Substitutions in a nanobody against the S4 domain of a tyrosine–tRNA ligase

The starting design is a nanobody (VHH) that sits against a strand and a neighboring loop of its target, the S4 RNA-binding domain of Gluconobacter oxydans tyrosine–tRNA ligase. All structures and binding outcomes here are computed, not measured.

Target: LPAFRVFQEAGLAASGGEARRLIRGGGGRVNDVVVSDENQTFTLDDLRDGVLKVSYGKKKHILLRPV

Starting design: QVQLQESGGGLVQAGGSLTLSCAVSGLISSISKMGWFRQAPGKEREFVAAINWDLNLAYYTDSVKGRFTISRDNAKNTVFLQMNSLKPEDTAVYYCAANLRRNRLLPITADGYDYWGQGTQVTVSS

A model of the two together, with the target as the first chain:
């Protein structure tokens, strides 16, 4: 999954364009690491304890789990 | 066209477990996601967990990491929320929600759901 999709699915951006702008601005993290490339791909190897933690700022966090 | 009925709430000691169930009846084929929200006294309703079986994804709020699991019966009539290691701050009325398939808003927002149960009380005592 590309990073901008991950942020859309987590509800942190309403559109792909908004997600891309969020990422380029440094406002989003995956597994507590800032994401700067909106097209960075995440795979099953990126899961920690079976989830991908997606963050906006310090306070907004959502966990995604493949089922 | 869809009815939701929650069950499994109650009073439990901190550290204990409960399993919430949401039985779905009516036009089940029109649903692609279900979720659980909770509302504590004096607070706004908040997202807890959701499952979208068209995308094969489960979603959880961070505060329930490792403690709650959402799952679905293979017959697609019942969704469960397994709640382990319960804390007093989990005390709330828990609501089950389901969408119409054409409602493609995200699973983490209340607006993404078209049908709601009446709620079941979960009380966690120390």
């Amino acid at each position: 999954l590309p990073a901008f999709r991950v942020f859309q699915e987590a509800g942190l951006a309403a559109s792909g364009g908004e997600a891309r702008r969020l990422i380029r601005g440094g406002g989003g993290r995956v597994n507590d690491v800032v994401v700067s490339d909106e097209n960075q791909t995440f795979t099953l190897d990126d899961l920690r304890d079976g989830v991908l933690k997606v963050s906006y700022g310090k306070k907004k966090h959502i966990l995604l789990r493949p089922v | 066209q869809v009815q939701l009925q929650e069950s499994g709430g109650g009073l439990v000691q901190a550290g204990g477990s409960l399993t919430l169930s949401c039985a779905v009846s009516g036009l089940i084929s029109s649903i692609s996601k279900m979720g659980w929200f909770r509302q504590a006294p004096g607070k706004e309703r908040e997202f807890v967990a959701a499952i979208n079986w068209d995308l094969n994804l489960a979603y959880y709020t961070d505060s329930v990491k490792g403690r709650f699991t959402i799952s679905r019966d293979n017959a697609k009539n019942t969704v469960f929320l397994q709640m382990n290691s319960l804390k007093p701050e989990d005390t709330a009325v828990y609501y089950c929600a389901a969408n119409l398939r054409r409602n493609r808003l995200l699973p983490i927002t209340a607006d993404g759901y078209d049908y709601w149960g009446q709620g079941t009380q979960v009380t966690v005592s120390s």

Numbering is sequential along each chain, not by an antibody scheme. The binder's N56, A58 and Y60, in and just beyond CDR2, form backbone hydrogen bonds with the target's V67, R65 and L63, like one strand pairing with another. In CDR3, L106 and I108 rest against the target's G11. Each step alters the parent, meaning the best design so far, and every substitution is in the binder.

1. In CDR2, L55 grazes the target's E9, while Y59 hydrogen-bonds to E9 and lies against the target's L64. Does L55Y+Y59T retain less affinity than the parent? Prediction: yes, it retains less. No reliable pose emerges, and the loss cannot be assigned to either substitution.

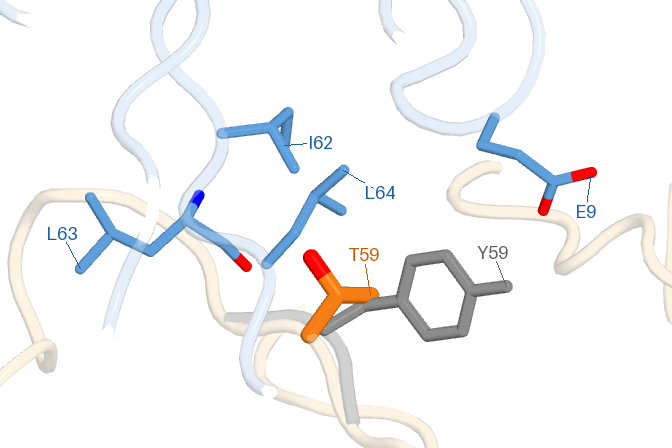
Y59T laid onto the parent's pose near target E9 and L64, with the old side chain gray, the new one orange and target residues blue. Only one of the repeated predictions is pictured each time, with dashes for its possible hydrogen bonds; the description keeps to bonds found in a majority of the models.

2. I51 in CDR2 touches the target's V67, and Y59 spans its E9 and L64. If the binder carried I51M+Y59S, would binding strengthen? Prediction: no, it would stay about the same. M51 keeps the V67 contact, while S59 only brushes the target. The binder's N52 now bonds to E9 and its L57 meets L64, perhaps covering for the missing tyrosine. The parent stays.

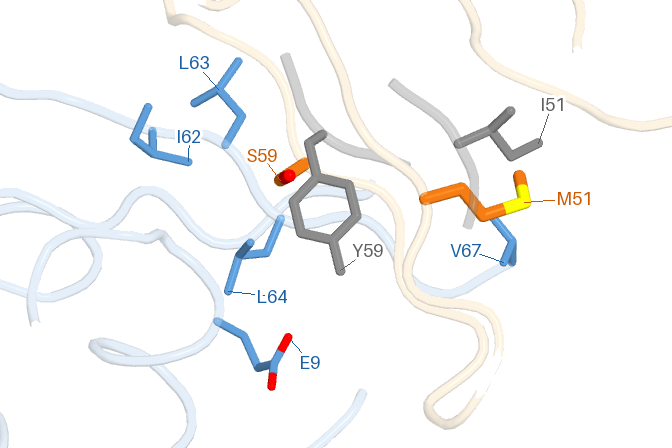
I51M+Y59S near target E9, L64 and V67.

3. N56 and A58 pair with the target's backbone, and L57 lightly touches its E9 and R65 through V67. Is N56W+L57K+A58D a stronger binder? Prediction: no, weaker. The model finds no convincing placement. Added bulk and charge may disturb the paired stretch.

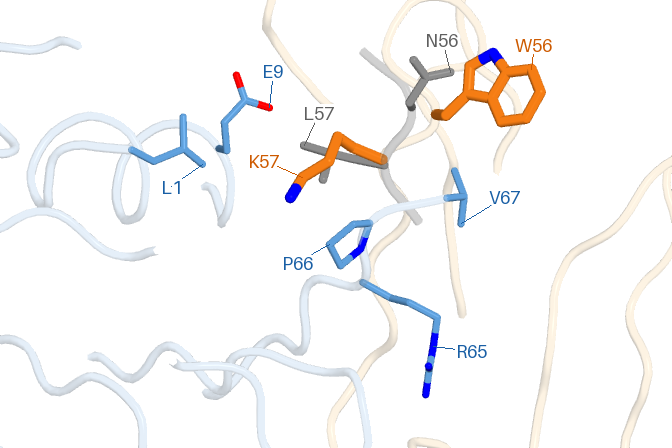
N56W and L57K laid onto the parent's pose near target E9, P66 and V67.

4. N56 rests against the target's V67 and shares a backbone hydrogen bond with it. Does N56P retain less affinity? Prediction: yes, far less, with no dependable pose. Proline restricts the backbone, which may be hard to accommodate in this parent.

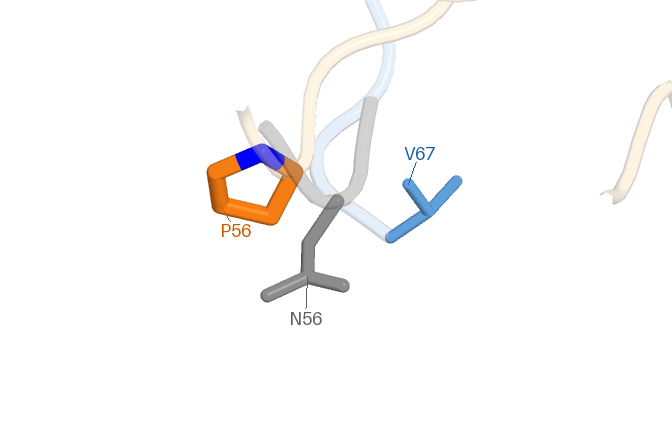
N56P beside target V67.

5. L55 makes only glancing contact with the target's E9. Would L55G strengthen binding? Prediction: no, it would weaken greatly, and the pose becomes uncertain. So slight a contact does not explain the loss; leucine may help shape CDR2.

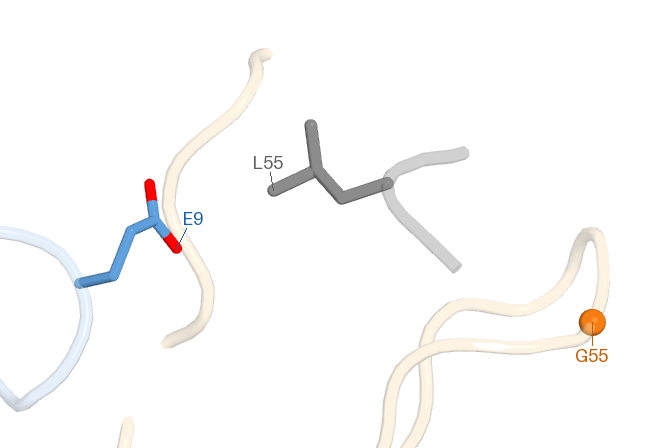
L55G laid onto the parent's pose beside target E9.

6. L57 skims the target's E9 and final residues, and Y59 bonds to E9. Is L57R+Y59D a stronger binder? Prediction: no, weaker, without a trustworthy pose. Both substitutions bring charge near the target's nonpolar L64, which may be costly.

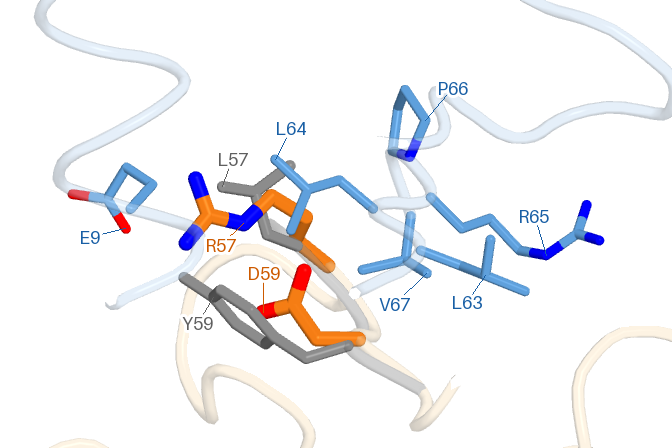
L57R+Y59D laid onto the parent's pose near target E9, L64 and P66.

7. L55, at the fringe of the target's E9, can also be enlarged. Does L55W retain less affinity? Prediction: yes, much less, and no clear pose is found. Since glycine also fares badly, this position may prefer a medium-sized side chain.

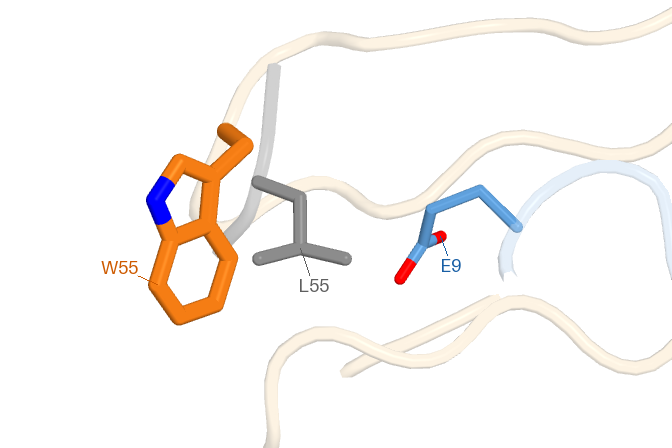
L55W laid onto the parent's pose beside target E9.

8. N56 holds the target's V67, while L105 in CDR3 has no lasting target contact. Would N56G+L105G strengthen binding? Prediction: no, it would stay about the same. G56 loses the packing against V67 but keeps the backbone bond, and G105 remains out of contact. Neither old side chain seems essential, and the parent stays.

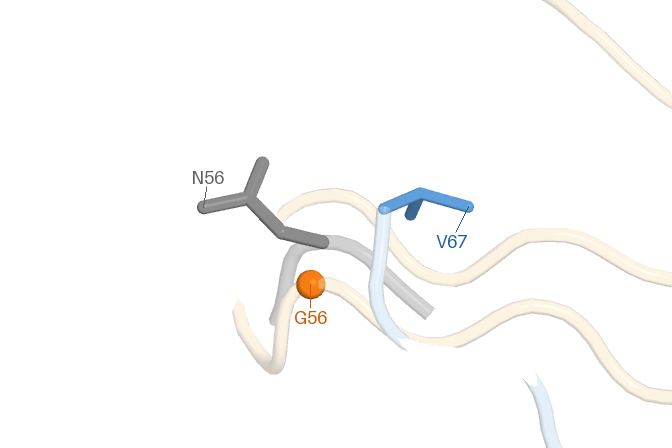
N56G beside target V67.

9. Y59 bridges the target's E9 and L64. Is Y59D alone a stronger binder? Prediction: no, weaker, with no reliable placement. Aspartate removes the ring and puts a negative charge near E9. Serine was tolerated alongside I51M, so repulsion may matter beyond the loss of size.

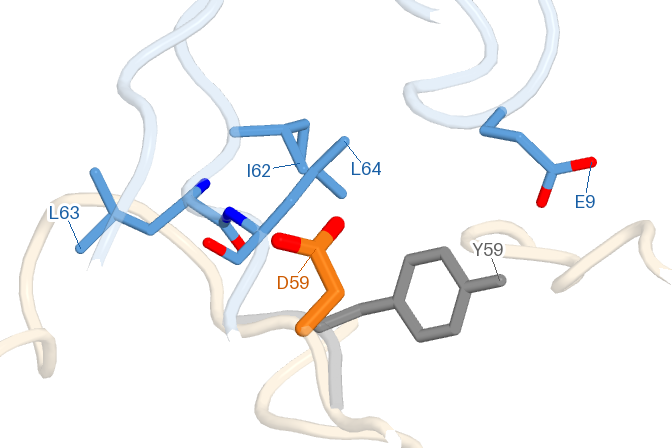
Y59D laid onto the parent's pose near target E9 and L64.

10. N56 binds the target's V67, while L105 and P107 in CDR3 make no steady contact. Does N56P+L105G+P107G retain less affinity? Prediction: no, it holds more, and becomes the parent. P56 keeps the bond and packing with V67, G105 brushes the target's A14, and G107 gains a backbone hydrogen bond to the target's G11. The binder's N52 takes over the E9 bond from Y59, which now touches G11.

Glycine offers a backbone NH and flexibility that proline lacks, plausibly letting CDR3 settle against the target loop. No variant isolates P107G, however, and the contrast with N56P alone shows how much context matters.

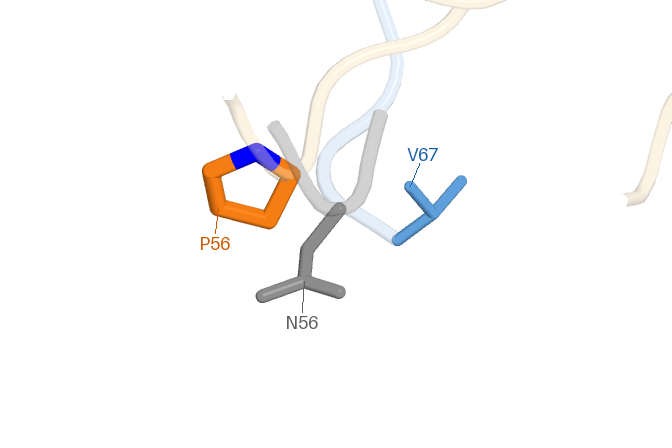
N56P beside target V67.

11. L106 now lies against the target's A13 and A14. Would L106N strengthen binding? Prediction: no, it would weaken. N106 bonds to the backbone of the target's G11 and Y59 regains its E9 bond, but G107 loses its bond to G11. The new polar contacts apparently do not repay that loss and the lost leucine packing.

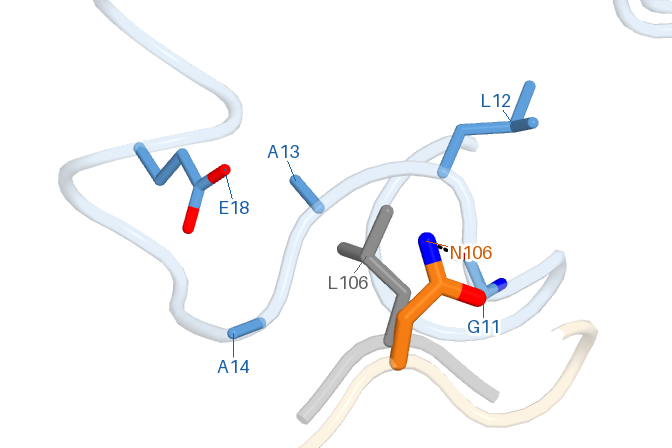
L106N near target G11, A13 and A14.

12. L57 rests against the target's E9, and G105 grazes its A14. Is L57V+G105D a stronger binder? Prediction: no, far weaker, with no settled pose. Valine's shorter reach or aspartate's charge in CDR3 could be responsible.

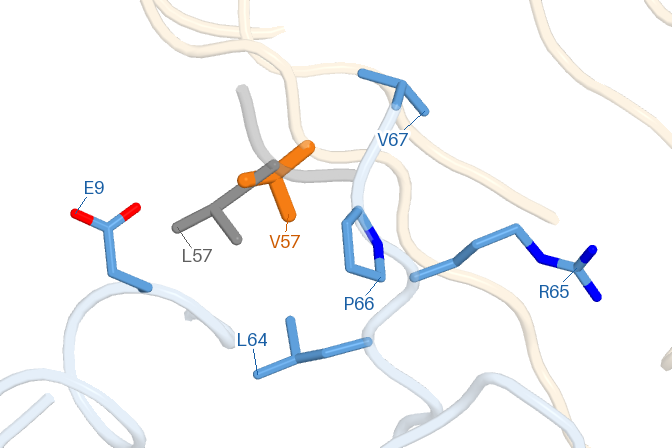
L57V near target E9, L64 and P66.

13. L55 brushes the target's R5 and E9, and L57 leans on E9. Does L55M+L57F retain less affinity? Prediction: no, it holds more, and is carried forward. M55 packs against E9, while F57 reaches the target's L1, L64 and P66. An aromatic ring suits that nonpolar patch, though the pair must share the credit.

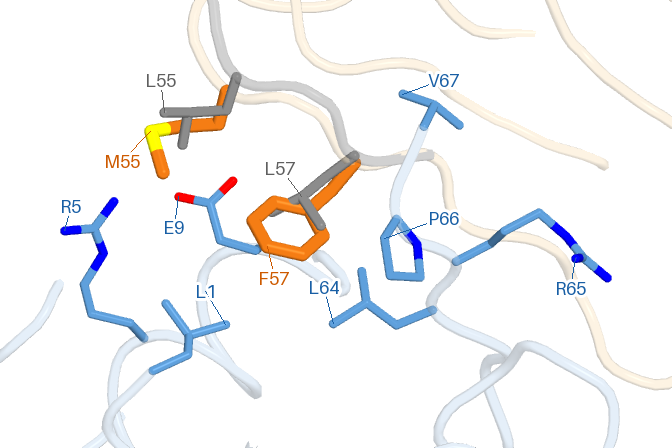
L55M+L57F near target L1, E9, L64 and P66.

14. Y59 now covers the target's E9, A10, G11, I62 and L64. Would Y59R strengthen binding? Prediction: no, it would weaken. R59 bonds to the E9 backbone and touches A10, but gives up the other packing. The binder's G107 and I108 also lose their backbone bonds to G11, suggesting that the ring helps seat CDR3.

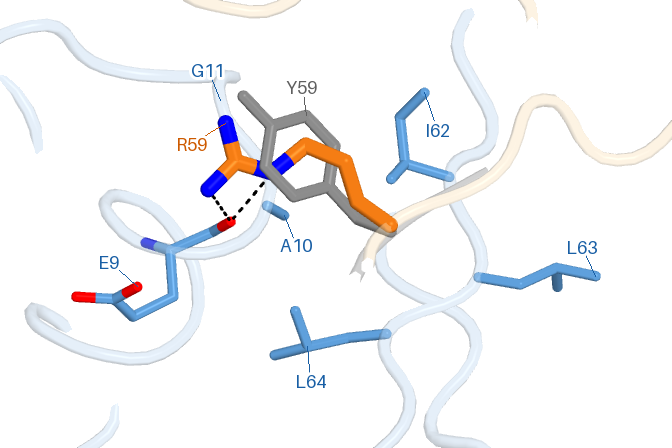
Y59R near target E9, A10, I62 and L64.

15. Y59 lies between the target's strand and its G11 loop. Is Y59Q a stronger binder? Prediction: no, much weaker. Q59 bonds to the E9 backbone and still touches the target's A10, I62 and L64, but the binder's I108 loses its G11 bond. The ring again seems preferable, though the contacts do not explain why glutamine costs more than arginine.

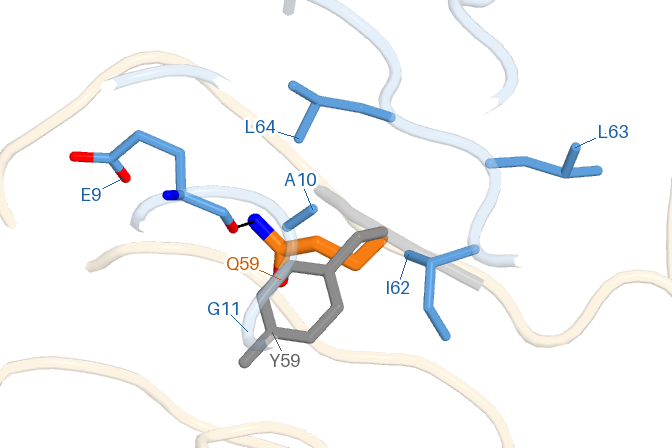
Y59Q near target E9, A10, I62 and L64.

16. W53 in CDR2 has no persistent contact with the target. Does W53L retain less affinity? Prediction: no, it holds more, and becomes the parent. L53 makes no steady contact either, so the gain may be indirect, perhaps through loop shape.

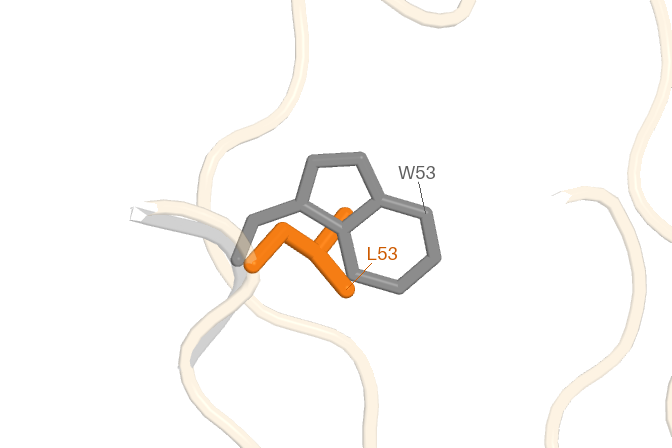
W53L, with no target residue close enough to draw.

17. R104 skims the target's A14 and S15, G105 brushes A14, and G107 bonds to the target's G11. Would R104Y+G105L+G107R strengthen binding? Prediction: no, it would weaken sharply, leaving no credible pose. Replacing the glycines may crowd or stiffen CDR3, but the three effects cannot be separated.

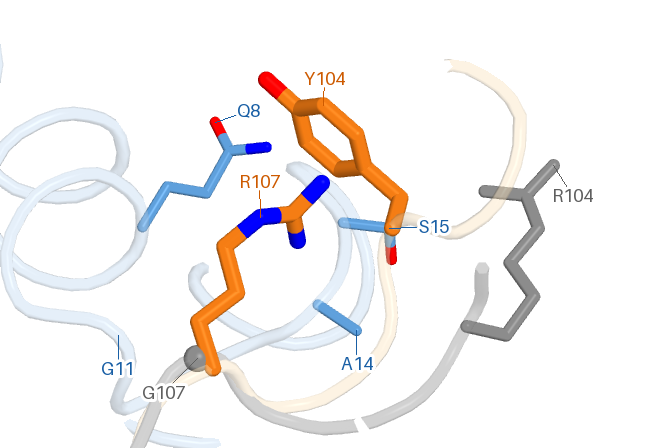
R104Y and G107R laid onto the parent's pose near target G11, A14 and S15.

18. A58 pairs with the backbone of the target's R65. Is A58I a stronger binder? Prediction: no, weaker. I58 keeps that bond and adds packing against the target's R65 and V67, but the binder's Y60 loses its contact with R65. The larger side chain may simply displace a better contact.

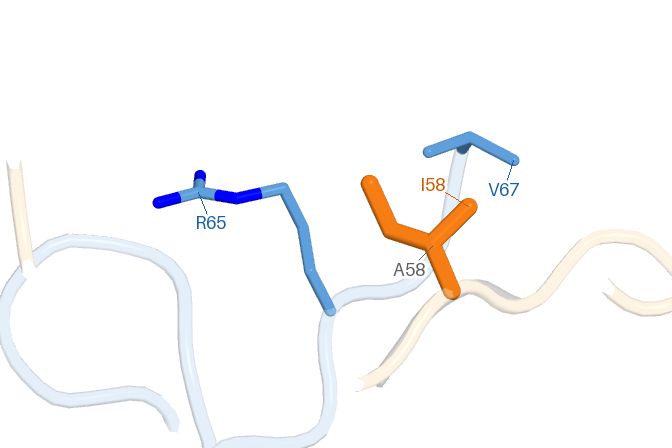
A58I near target R65 and V67.

The best design is the one from step 16, carrying W53L+L55M+N56P+L57F+L105G+P107G. It is predicted to bind far better than the starting design, with a confidently modelled interface.

Final design: QVQLQESGGGLVQAGGSLTLSCAVSGLISSISKMGWFRQAPGKEREFVAAINLDMPFAYYTDSVKGRFTISRDNAKNTVFLQMNSLKPEDTAVYYCAANLRRNRGLGITADGYDYWGQGTQVTVSS

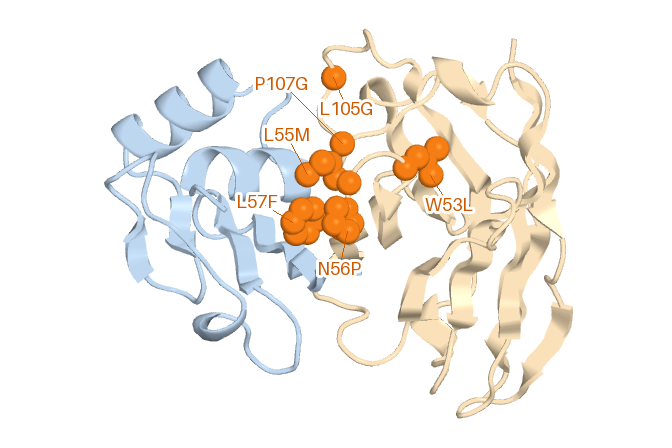
The final complex, with the target pale blue, the binder pale orange and side chains that differ from the start as orange spheres.

What does this target want? The predictions favor backbone pairing from binder positions 56, 58, 60 and 62 to the target's V67, R65, L63 and H61, with a small side chain at 58. They favor aromatic rings at 57 and 59, covering the target's L64 and its neighbors, while the binder's N52 bonds to the target's E9 and framework F47 meets the target's I62. In CDR3, they favor glycines at 105 and 107, leucine at 106 against the target's A13 and A14, and backbone bonds from 107 and 108 to its G11. Medium-sized nonpolar residues suit binder positions 53 and 55.

The predictions disfavor glycine or tryptophan at 55, aspartate, arginine or glutamine at 59, isoleucine at 58, and trading the packing at 106 for a polar contact. Proline at 56 fares well only in designs that also carry the CDR3 glycines.